# Side-chain swaps in a minibinder against a MinD-like ATPase

The binder covers a patch of loops and adjoining C-terminal helical surface on its target, a Pseudonocardia MinD-like ATPase involved in chromosome partitioning or flagellar assembly.

Target sequence: MLITFVSIKGSPGVTTLTLAAAATWPRPAIALDLDPQGGDLLAGLTGGAVPAEHTIVDVLLEARLTGPEAALRQHVCRPVEHGPHLLAGFGTAGQSNAVPWQSFAATVTEIVDADVLVDLGRFVISHPANAMLRCSDLVAVVTGTSLRALRATARTLPALQSETDGAPTGLVIVDPGRPYSATDVSRACGIPVLGEIPFDRRAAIVWTEAAPPAPRHIRSPLTQAARAFATRVLSGPQTWARTASS

Starting sequence of the 70-residue minibinder: GRRFRLMIFRIDKDKDKEYVERRLRENFPDFDVDFDNGTITLYADEPLDLSFDDKYAIFRKLLELFGRQR

Predicted starting complex, target first:
């Protein structure tokens, strides 16, 4: 299953959610850092202690020789014990321009023995990386609950949905009730809520600032919310299906 | 609560529940198993994360038994 996390406005915690979800996923999962503006997955997880030796570029080169699944396995790593298996993001801004995004997205969809959780960063209209949105089984739009975030998400969501090729799309609400509820944001955007991520700075810095996990990290509000998100996505009342309208 | 989801796997919701759960008990005797509305769930008593290799072995076996899911 291919799931892509994307934001519209600001940095509402796409990286934090991608890492927390992949680390707690109730089946094999791989996190891909595909933010075209330069990814933070490895840096946030390790504090820069582990160099990015394997990237999407290495996978693309190797997939021509070994096939996409073998190439991904060869380059995916697990830098820290409490973290997920991941592929590091772009080392330079120019590298994202060289990616054959449609072919790469198709390659990722051929992976059957693990779920792929993509950090695509901030949505940019007509960007070639939006091939990942088109090929996704689910698009998770990550947003805060401020008036600014709600308005930006609601205004831009139609453009994002026009680039998903009818892929199922839902909201992940960060810091609900600050001041708007998840229901308020869902009503304004016209798409369902996939999950609610509470404010939990102590747990979040494990993913953003390379903080060591506390002994109770697995029971933290963030970790429990990431598990609840995974459960809703994987065991919801119906299989997510492509649609033209939401 | 007291049970933790270790594995989630989806198949055709119209599969016979007793047949699917019997196959699951035969192949995964160390887990509590459930099949409801197309969703297979394996449970443990503790909030223990399986290693990636353990998750992978279980998931590959589910693919062999029931095929690819979406």
């Amino acid at each position: 299953m291919l799931i892509t996390f994307v934001s519209i406005k600001g940095s509402p915690g796409v990286t934090t959610l991608t890492l927390a979800a992949a680390a707690t996923w109730p089946r094999p999962a791989i996190a891909l850092d595909l933010d075209p503006q330069g990814g933070d997955l490895l840096a946030g997880l390790t504090g820069g202690a582990v160099p990015a030796e394997h990237t999407i570029v290495d996978v693309l080169l190797e997939a021509r020789l070994t096939g996409p699944e073998a190439a991904l396995r060869q380059h995916v790593c697990r830098p820290v014990e409490h973290g997920p298996h991941l592929l590091a993001g772009f080392g330079t801004a120019g590298q994202s321009n060289a990616v054959p995004w449609q072919s790469f997205a198709a390659t990722v969809t051929e992976i059957v023995d693990a779920d792929v959780l993509v950090d695509l960063g901030r949505f940019v209209i007509s960007h070639p990386a939006n091939a990942m949105l088109r090929c996704s089984d689910l698009v998770a739009v990550v947003t805060g609950t401020s008036l600014r975030a709600l308005r930006a998400t609601a205004r831009t969501l139609p453009a994002l949905q026009s680039e998903t090729d009818g892929a199922p799309t839902g909201l992940v609400i960060v810091d609900p009730g600050r001041p708007y509820s998840a229901t308020d944001v869902s009503r304004a955007c016209g798409i369902p809520v996939l999950g609610e991520i509470p404010f939990d700075r102590r747990a979040a810095i494990v993913w953003t600032e390379a903080a060591p996990p506390a002994p109770r990290h697995i029971r933290s509000p963030l970790t429990q919310a990431a598990r609840a998100f995974a459960t809703r996505v994987l065991s919801g009342p119906q299989t997510w299906a492509r649609t033209a309208s939401s | 609560g007291r049970r933790f989801r270790l594995m989630i796997f989806r198949i055709d919701k119209d599969k016979d529940k007793e047949y699917v759960e019997r196959r699951l008990r035969e192949n995964f005797p160390d887990f509590d198993v459930d099949f409801d509305n197309g969703t297979i769930t394996l449970y443990a008593d503790e909030p223990l994360d399986l290693s990636f290799d353990d998750k992978y072995a279980i998931f590959r076996k589910l693919l062999e038994l029931f095929g690819r899911q979406r």

In the starting design, Ile8 on binder strand 1 makes a backbone hydrogen bond with target Pro26 and rests against target Thr231 and Leu234. Binder helix 2 sets Phe52, Lys55, Tyr56 and Phe59 around target Pro28 and also reaches target Asp113.

All structures and outcomes here are computed, not measured. Each candidate is compared with the parent sequence, meaning the best design up to that point.

## F59P

Problem: Binder Phe59 lies in helix 2. What happens when it becomes proline?

Solution: The swap is predicted to impair binding, so Phe59 stays. Its ring lies against target Arg27, Pro28 and Asp113, whereas the proline candidate cannot be placed reliably. Proline removes the aromatic surface and lacks a backbone NH, so it probably costs both packing and helix stability.

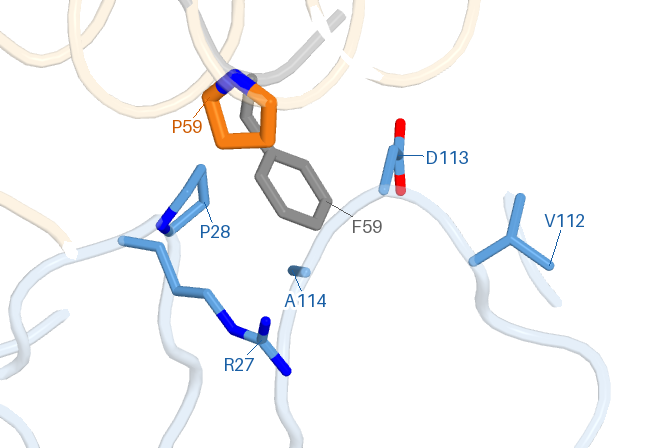
F59P is laid onto the parent's pose, with the old side chain gray, the new one orange, and target Arg27, Pro28, Val112, Asp113 and Ala114 blue. Here and below, any dashes link polar atoms that lie close in one sampled model; the text follows the consensus of the predictions, so the two can differ.

## L63K

Problem: How does lysine fare in place of Leu63, further along binder helix 2?

Solution: This is a predicted gain, and L63K is carried forward. Leucine only grazes target Val112 and Asp113. Lysine donates a hydrogen bond to the Val112 backbone and forms a salt bridge with Asp113, suggesting that this acidic spot suits a long, positive side chain. Elsewhere, binder Pro47 gains contact with target Ile218.

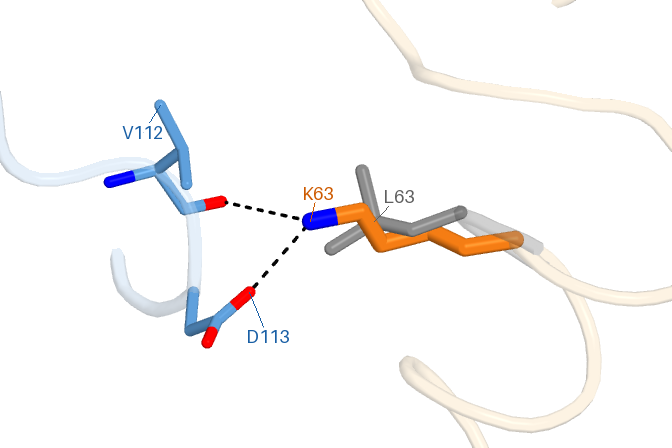
L63K is shown beside target Val112 and Asp113.

## R2E

Problem: What follows from reversing the charge of binder Arg2, a loop residue, with glutamate?

Solution: The candidate is predicted to bind better and becomes the parent sequence. Arginine has no lasting contact with the target, while glutamate just reaches target Arg219. A more favorable charge near that arginine may contribute, though so faint a contact is weak evidence.

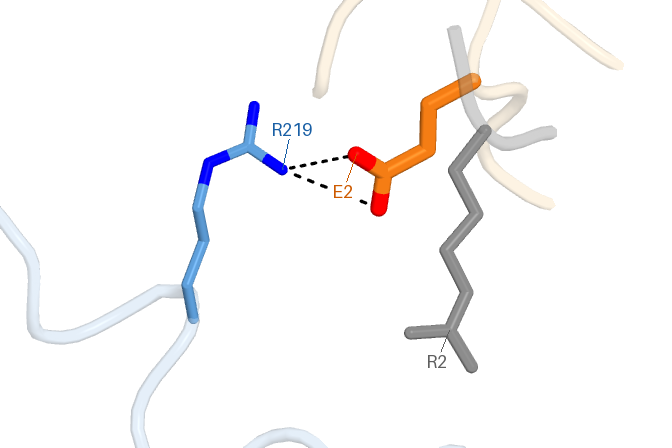
R2E appears with target Arg219.

## R5P

Problem: Binder Arg5 sits in strand 1. How does proline compare?

Solution: The calculation favors proline, and the swap is kept. Arg5 leans on target Thr231, while Pro5 merely brushes Thr231 and Pro26. Target Arg219 gains a salt bridge with binder Glu46 and packing with Pro47, but loses packing with Phe4. Binder Tyr56 also loses its hydrogen bond to target Asp113. The benefit may come from the rearrangement around Arg219 more than from proline's own contacts.

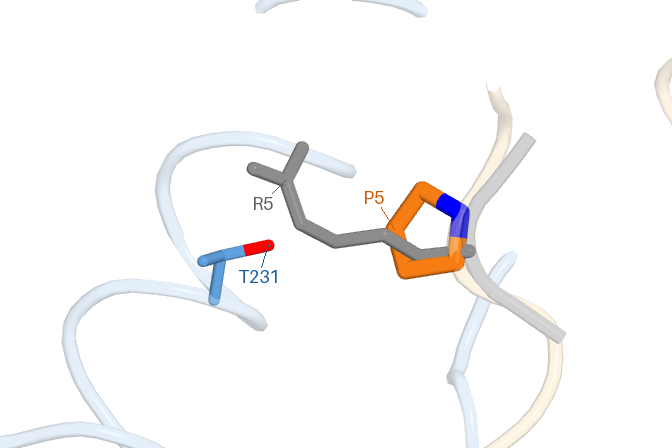
R5P is drawn next to target Thr231.

## L6V

Problem: What is the effect of shortening binder Leu6, in strand 1, to valine?

Solution: Valine is predicted to improve binding and joins the parent sequence. Both residues make only glancing contact with target Pro26, so contacts do not explain the result. Valine branches at its beta carbon, a shape that generally suits strands, and may steady this one.

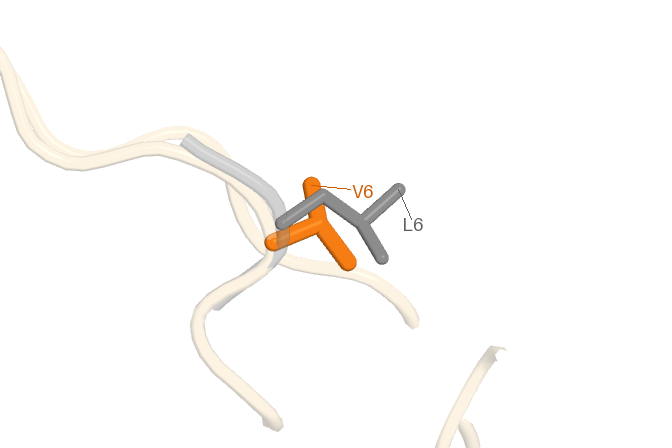
L6V is shown with no target residue close enough to draw.

## K55Y

Problem: How does the design respond to tyrosine at binder Lys55, in helix 2?

Solution: The predicted loss is large, and Lys55 remains. Lysine hydrogen-bonds to the backbone of target Trp25 and lies along Arg27 and Pro28. With tyrosine, no dependable arrangement of the complex emerges. A bulky, neutral ring probably cannot fit where the slender, charged chain does.

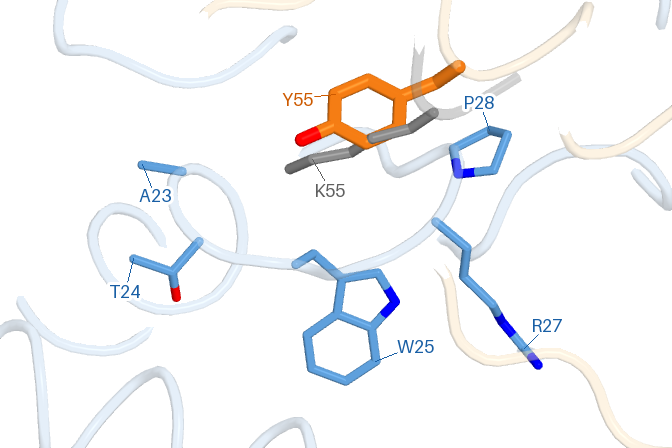
K55Y is shown with target Ala23, Thr24, Trp25, Arg27 and Pro28.

## R68G

Problem: Binder Arg68 is in the C-terminal loop. What if glycine replaces it?

Solution: Predicted binding is about the same, and the parent sequence keeps Arg68. Neither residue holds a consistent contact with the target, which plausibly explains why removing the side chain matters so little.

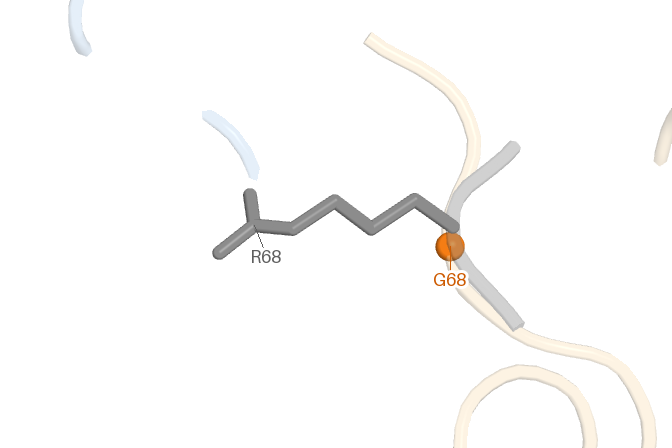
R68G appears without target residues, as none is near enough.

## M7F

Problem: How does phenylalanine perform in place of Met7 on binder strand 1?

Solution: It is disfavored by the calculation and is not kept. Methionine contacts target Arg27, while the ring also reaches Pro26 and Pro28. Binder Arg10 gains packing with target Leu234, and binder Asp49 a salt bridge with target Arg227, but binder Phe52 loses target Ala114. The rigid ring may shift how the binder sits, so that added contacts do not give a better fit.

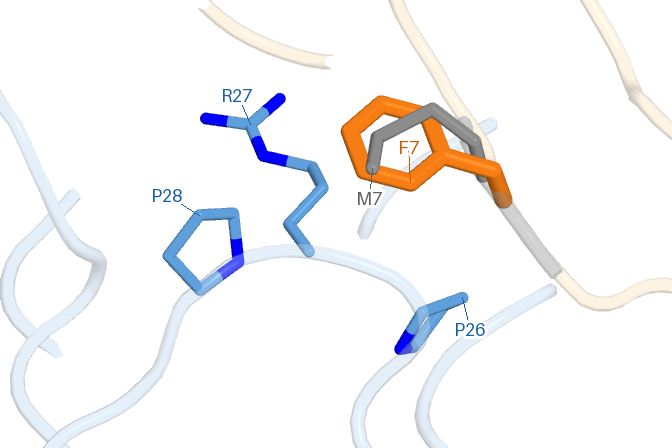
M7F is drawn with target Pro26, Arg27 and Pro28.

## R10E

Problem: What does glutamate do at binder Arg10, also in strand 1?

Solution: This candidate is predicted to bind worse, so Arg10 stays. In the current parent, arginine only skims target Leu234, Ser235, Gly236 and Gln238, and glutamate skims all but Gln238. Further away, binder Phe59 loses target Arg27, and binder Lys63 loses its hydrogen bond to target Val112. The cost may therefore be indirect.

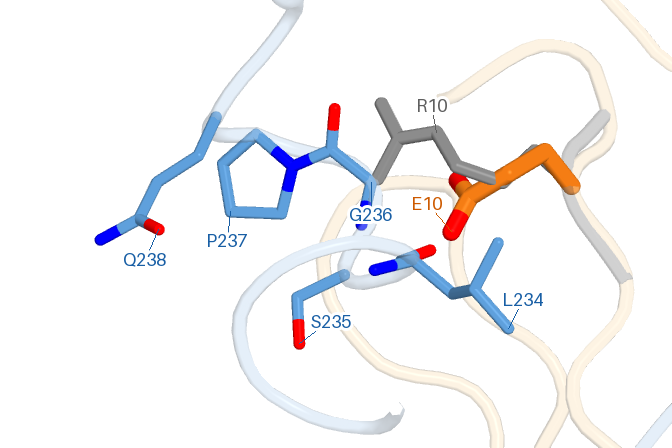
R10E is shown alongside target residues Leu234 through Gln238.

## M7E

Problem: What happens if binder Met7 becomes glutamate?

Solution: The result is a predicted loss, leaving the parent sequence unchanged. Glutamate still lies against target Arg27 but forms no salt bridge with it. Binder Arg60 loses its salt bridge to target Asp113, and binder Lys63 its bond to target Val112. Together with M7F, this suggests that the position prefers a flexible, uncharged chain.

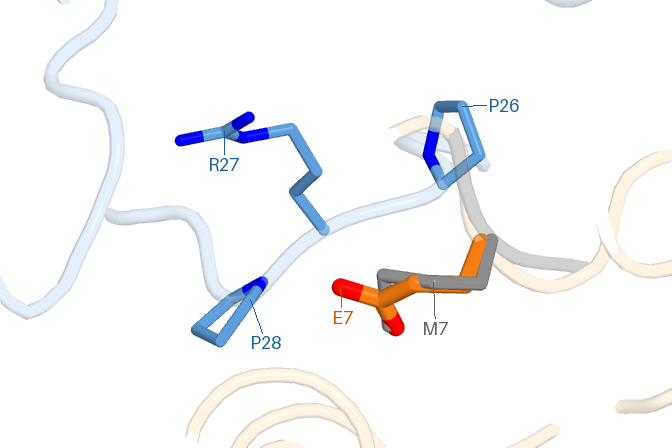
M7E appears beside target Pro26, Arg27 and Pro28.

## Q69V

Problem: Binder Gln69 lies in the C-terminal loop. How does valine fare there?

Solution: The swap is predicted to be severely damaging and is dropped. Glutamine lightly touches target Arg27, while valine has no stable contact. Binder Met7 and Phe59 both lose Arg27, and binder Thr39 loses target Ser235. Meanwhile, binder Phe9 meets target Arg27 and Pro28, and binder Asp49 meets target Ile218. This suggests a shifted interface, though glutamine's faint contact does not explain so large an effect.

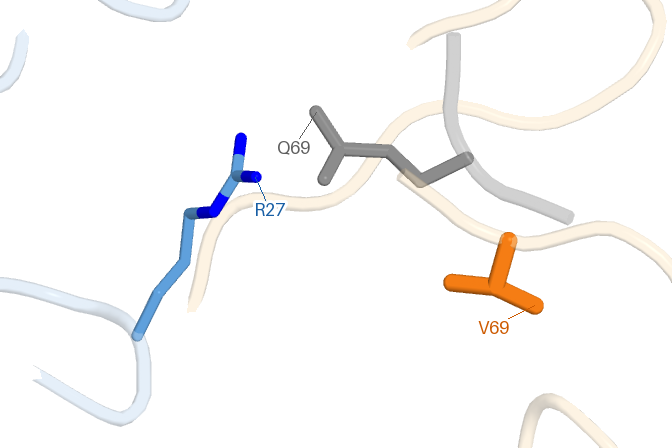
Q69V is drawn with target Arg27.

## F4L

Problem: What comes of exchanging Phe4, on binder strand 1, for leucine?

Solution: Leucine is predicted to be tolerated, with no clear change, so Phe4 is retained. Phenylalanine grazes target Arg219, Gln224 and Arg227, whereas leucine settles against Arg227. Binder Glu46 gains target Ile218 and binder Phe52 gains target Arg73, but binder Pro47 leaves target Ile218 and Arg219. These changes may roughly cancel.

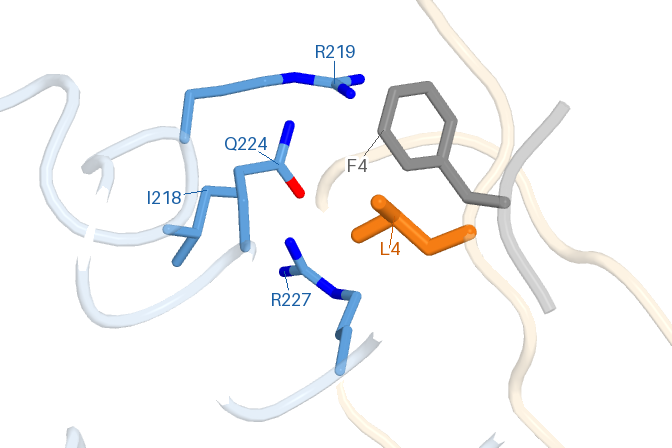
F4L is shown with target Ile218, Arg219, Gln224 and Arg227.

## K55Q

Problem: How does glutamine, polar but neutral, compare with binder Lys55?

Solution: Glutamine is predicted to impair binding and is not adopted. It preserves the hydrogen bond to target Trp25 and the packing against Arg27 and Pro28, even adding a bond to the Arg27 backbone. However, binder Phe52 loses target Ala29, binder Arg60 its salt bridge to target Asp113, and binder Lys63 its bond to target Val112. Lysine's charge or reach may help seat the whole helix.

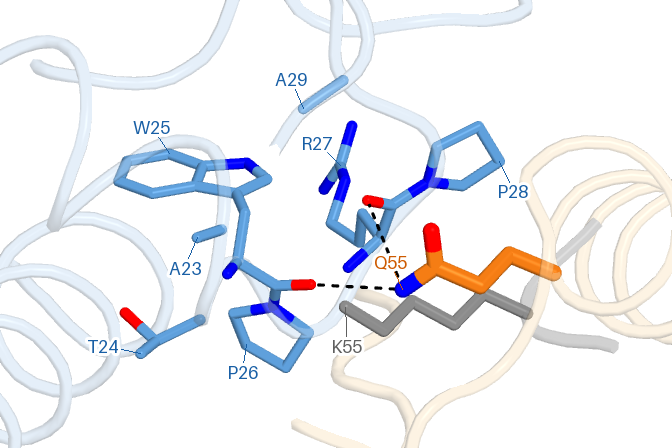
K55Q appears with target residues Ala23 through Ala29.

## R10W

Problem: What if binder Arg10 becomes tryptophan?

Solution: The calculation rates the two about equally, and the parent sequence stands. Where arginine makes only light contact, tryptophan hydrogen-bonds to the backbone of target Leu234 and presses against Leu234, Gly236 and Pro237. Losses elsewhere appear to offset this: binder Ile8 and Thr39 part from target Thr231 and Ser235, respectively, and binder Lys63 loses its bond to target Val112.

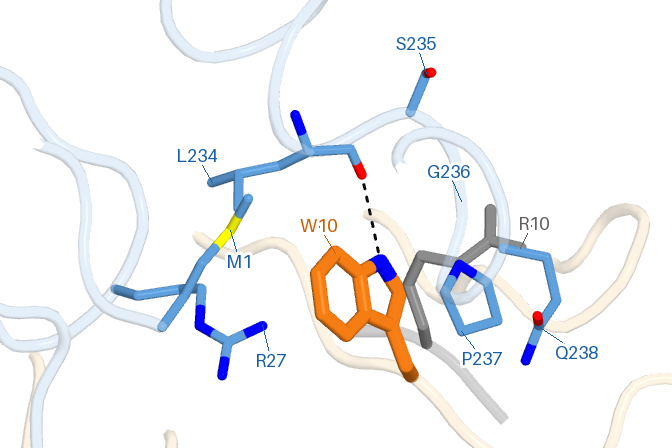
R10W is drawn with target Met1, Arg27 and Leu234 through Gln238.

## K55L

Problem: How does nonpolar leucine perform at binder Lys55?

Solution: Leucine brings a predicted loss, so lysine stays. Packing against target Arg27 and Pro28 survives, but leucine's side chain cannot hydrogen-bond to the Trp25 backbone. Binder Lys63 also loses its bond to target Val112. Since tyrosine, glutamine and leucine all fall short, the site seems to prefer a positive tip on a long, flexible chain.

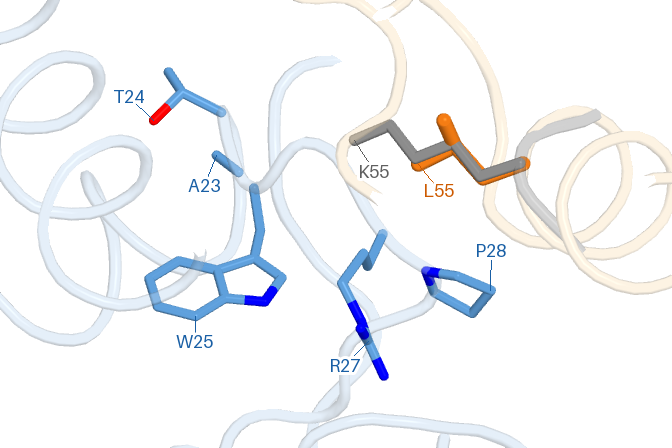
K55L is shown near target Ala23, Thr24, Trp25, Arg27 and Pro28.

## F52W

Problem: What is the effect of enlarging Phe52, in binder helix 2, to tryptophan?

Solution: The candidate is predicted to bind worse and is set aside. Phenylalanine nestles among target Pro28, Ala29, His85 and Ala114, while tryptophan keeps only Pro28 and His85. Binder Arg60 loses its salt bridge to target Asp113, and binder Lys63 its bond to target Val112. The larger ring probably sits less deeply and displaces the helix.

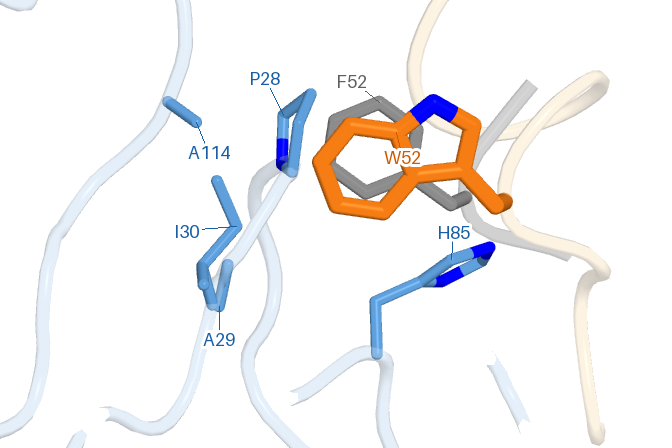
F52W appears among target Pro28, Ala29, Ile30, His85 and Ala114.

## I8V

Problem: What happens when Ile8, on binder strand 1, is trimmed to valine?

Solution: The calculation disfavors valine, and Ile8 remains. The backbone hydrogen bond with target Pro26 persists, as does packing against Pro26 and Leu234, but packing against Thr231 disappears. Binder Pro5 gains target Arg227, while binder Lys63 loses its bond to target Val112. Isoleucine's extra carbon likely fills space against the target helix.

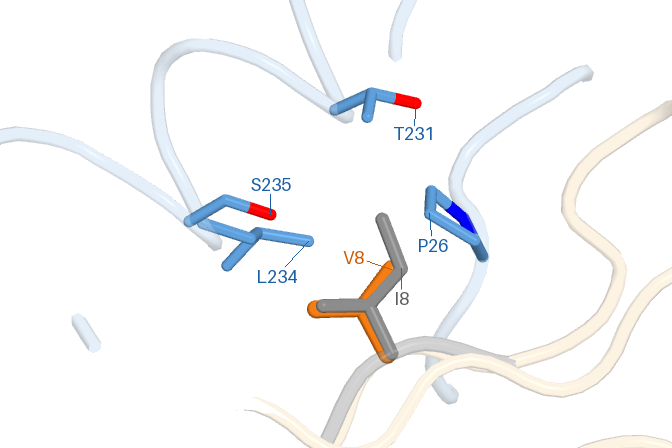
I8V is drawn with target Pro26, Thr231, Leu234 and Ser235.

## The design with R2E/R5P/L6V/L63K

The best design of the series carries R2E/R5P/L6V/L63K. It is predicted to bind far better than the starting design, and its interface is modelled with confidence.

Final sequence: GERFPVMIFRIDKDKDKEYVERRLRENFPDFDVDFDNGTITLYADEPLDLSFDDKYAIFRKLKELFGRQR

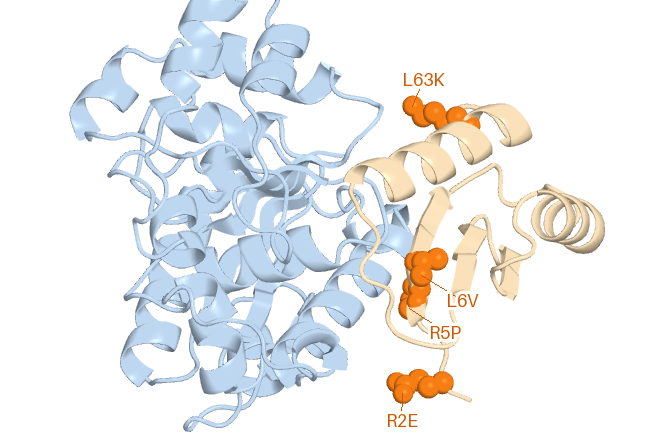
The whole final complex shows the target in pale blue, the binder in pale orange and the R2E/R5P/L6V/L63K side chains as orange spheres.

## What this target wants from a binder

The predictions favor a binder that holds the target loop from Trp25 to Pro28 with both a strand and a helix. On the binder strand, they favor flexible, uncharged Met7 against target Arg27, and Ile8, which bonds to the target Pro26 backbone and is long enough to reach Thr231. On the binder helix, Phe52, Tyr56 and Phe59 supply aromatic packing around target Pro28, while long, positive Lys55 reaches the target Trp25 backbone. Binder Arg60 and Lys63 offer positive charge to target Asp113, with Lys63 also bonding to the target Val112 backbone.

At the edges, binder Thr39 meets target Ser235, and binder Pro47 meets target Ile218 and Arg219. Binder Glu2, Pro5 and Val6 are favored despite little direct contact, while F4L, R10W and R68G are each tolerated.

The predictions argue against proline at binder position 59, a larger ring at 52, a shorter chain at 8, neutral replacements at 55, phenylalanine at 7, and glutamate at 7 or 10. They also strongly disfavor valine at 69, although that position hardly meets the target.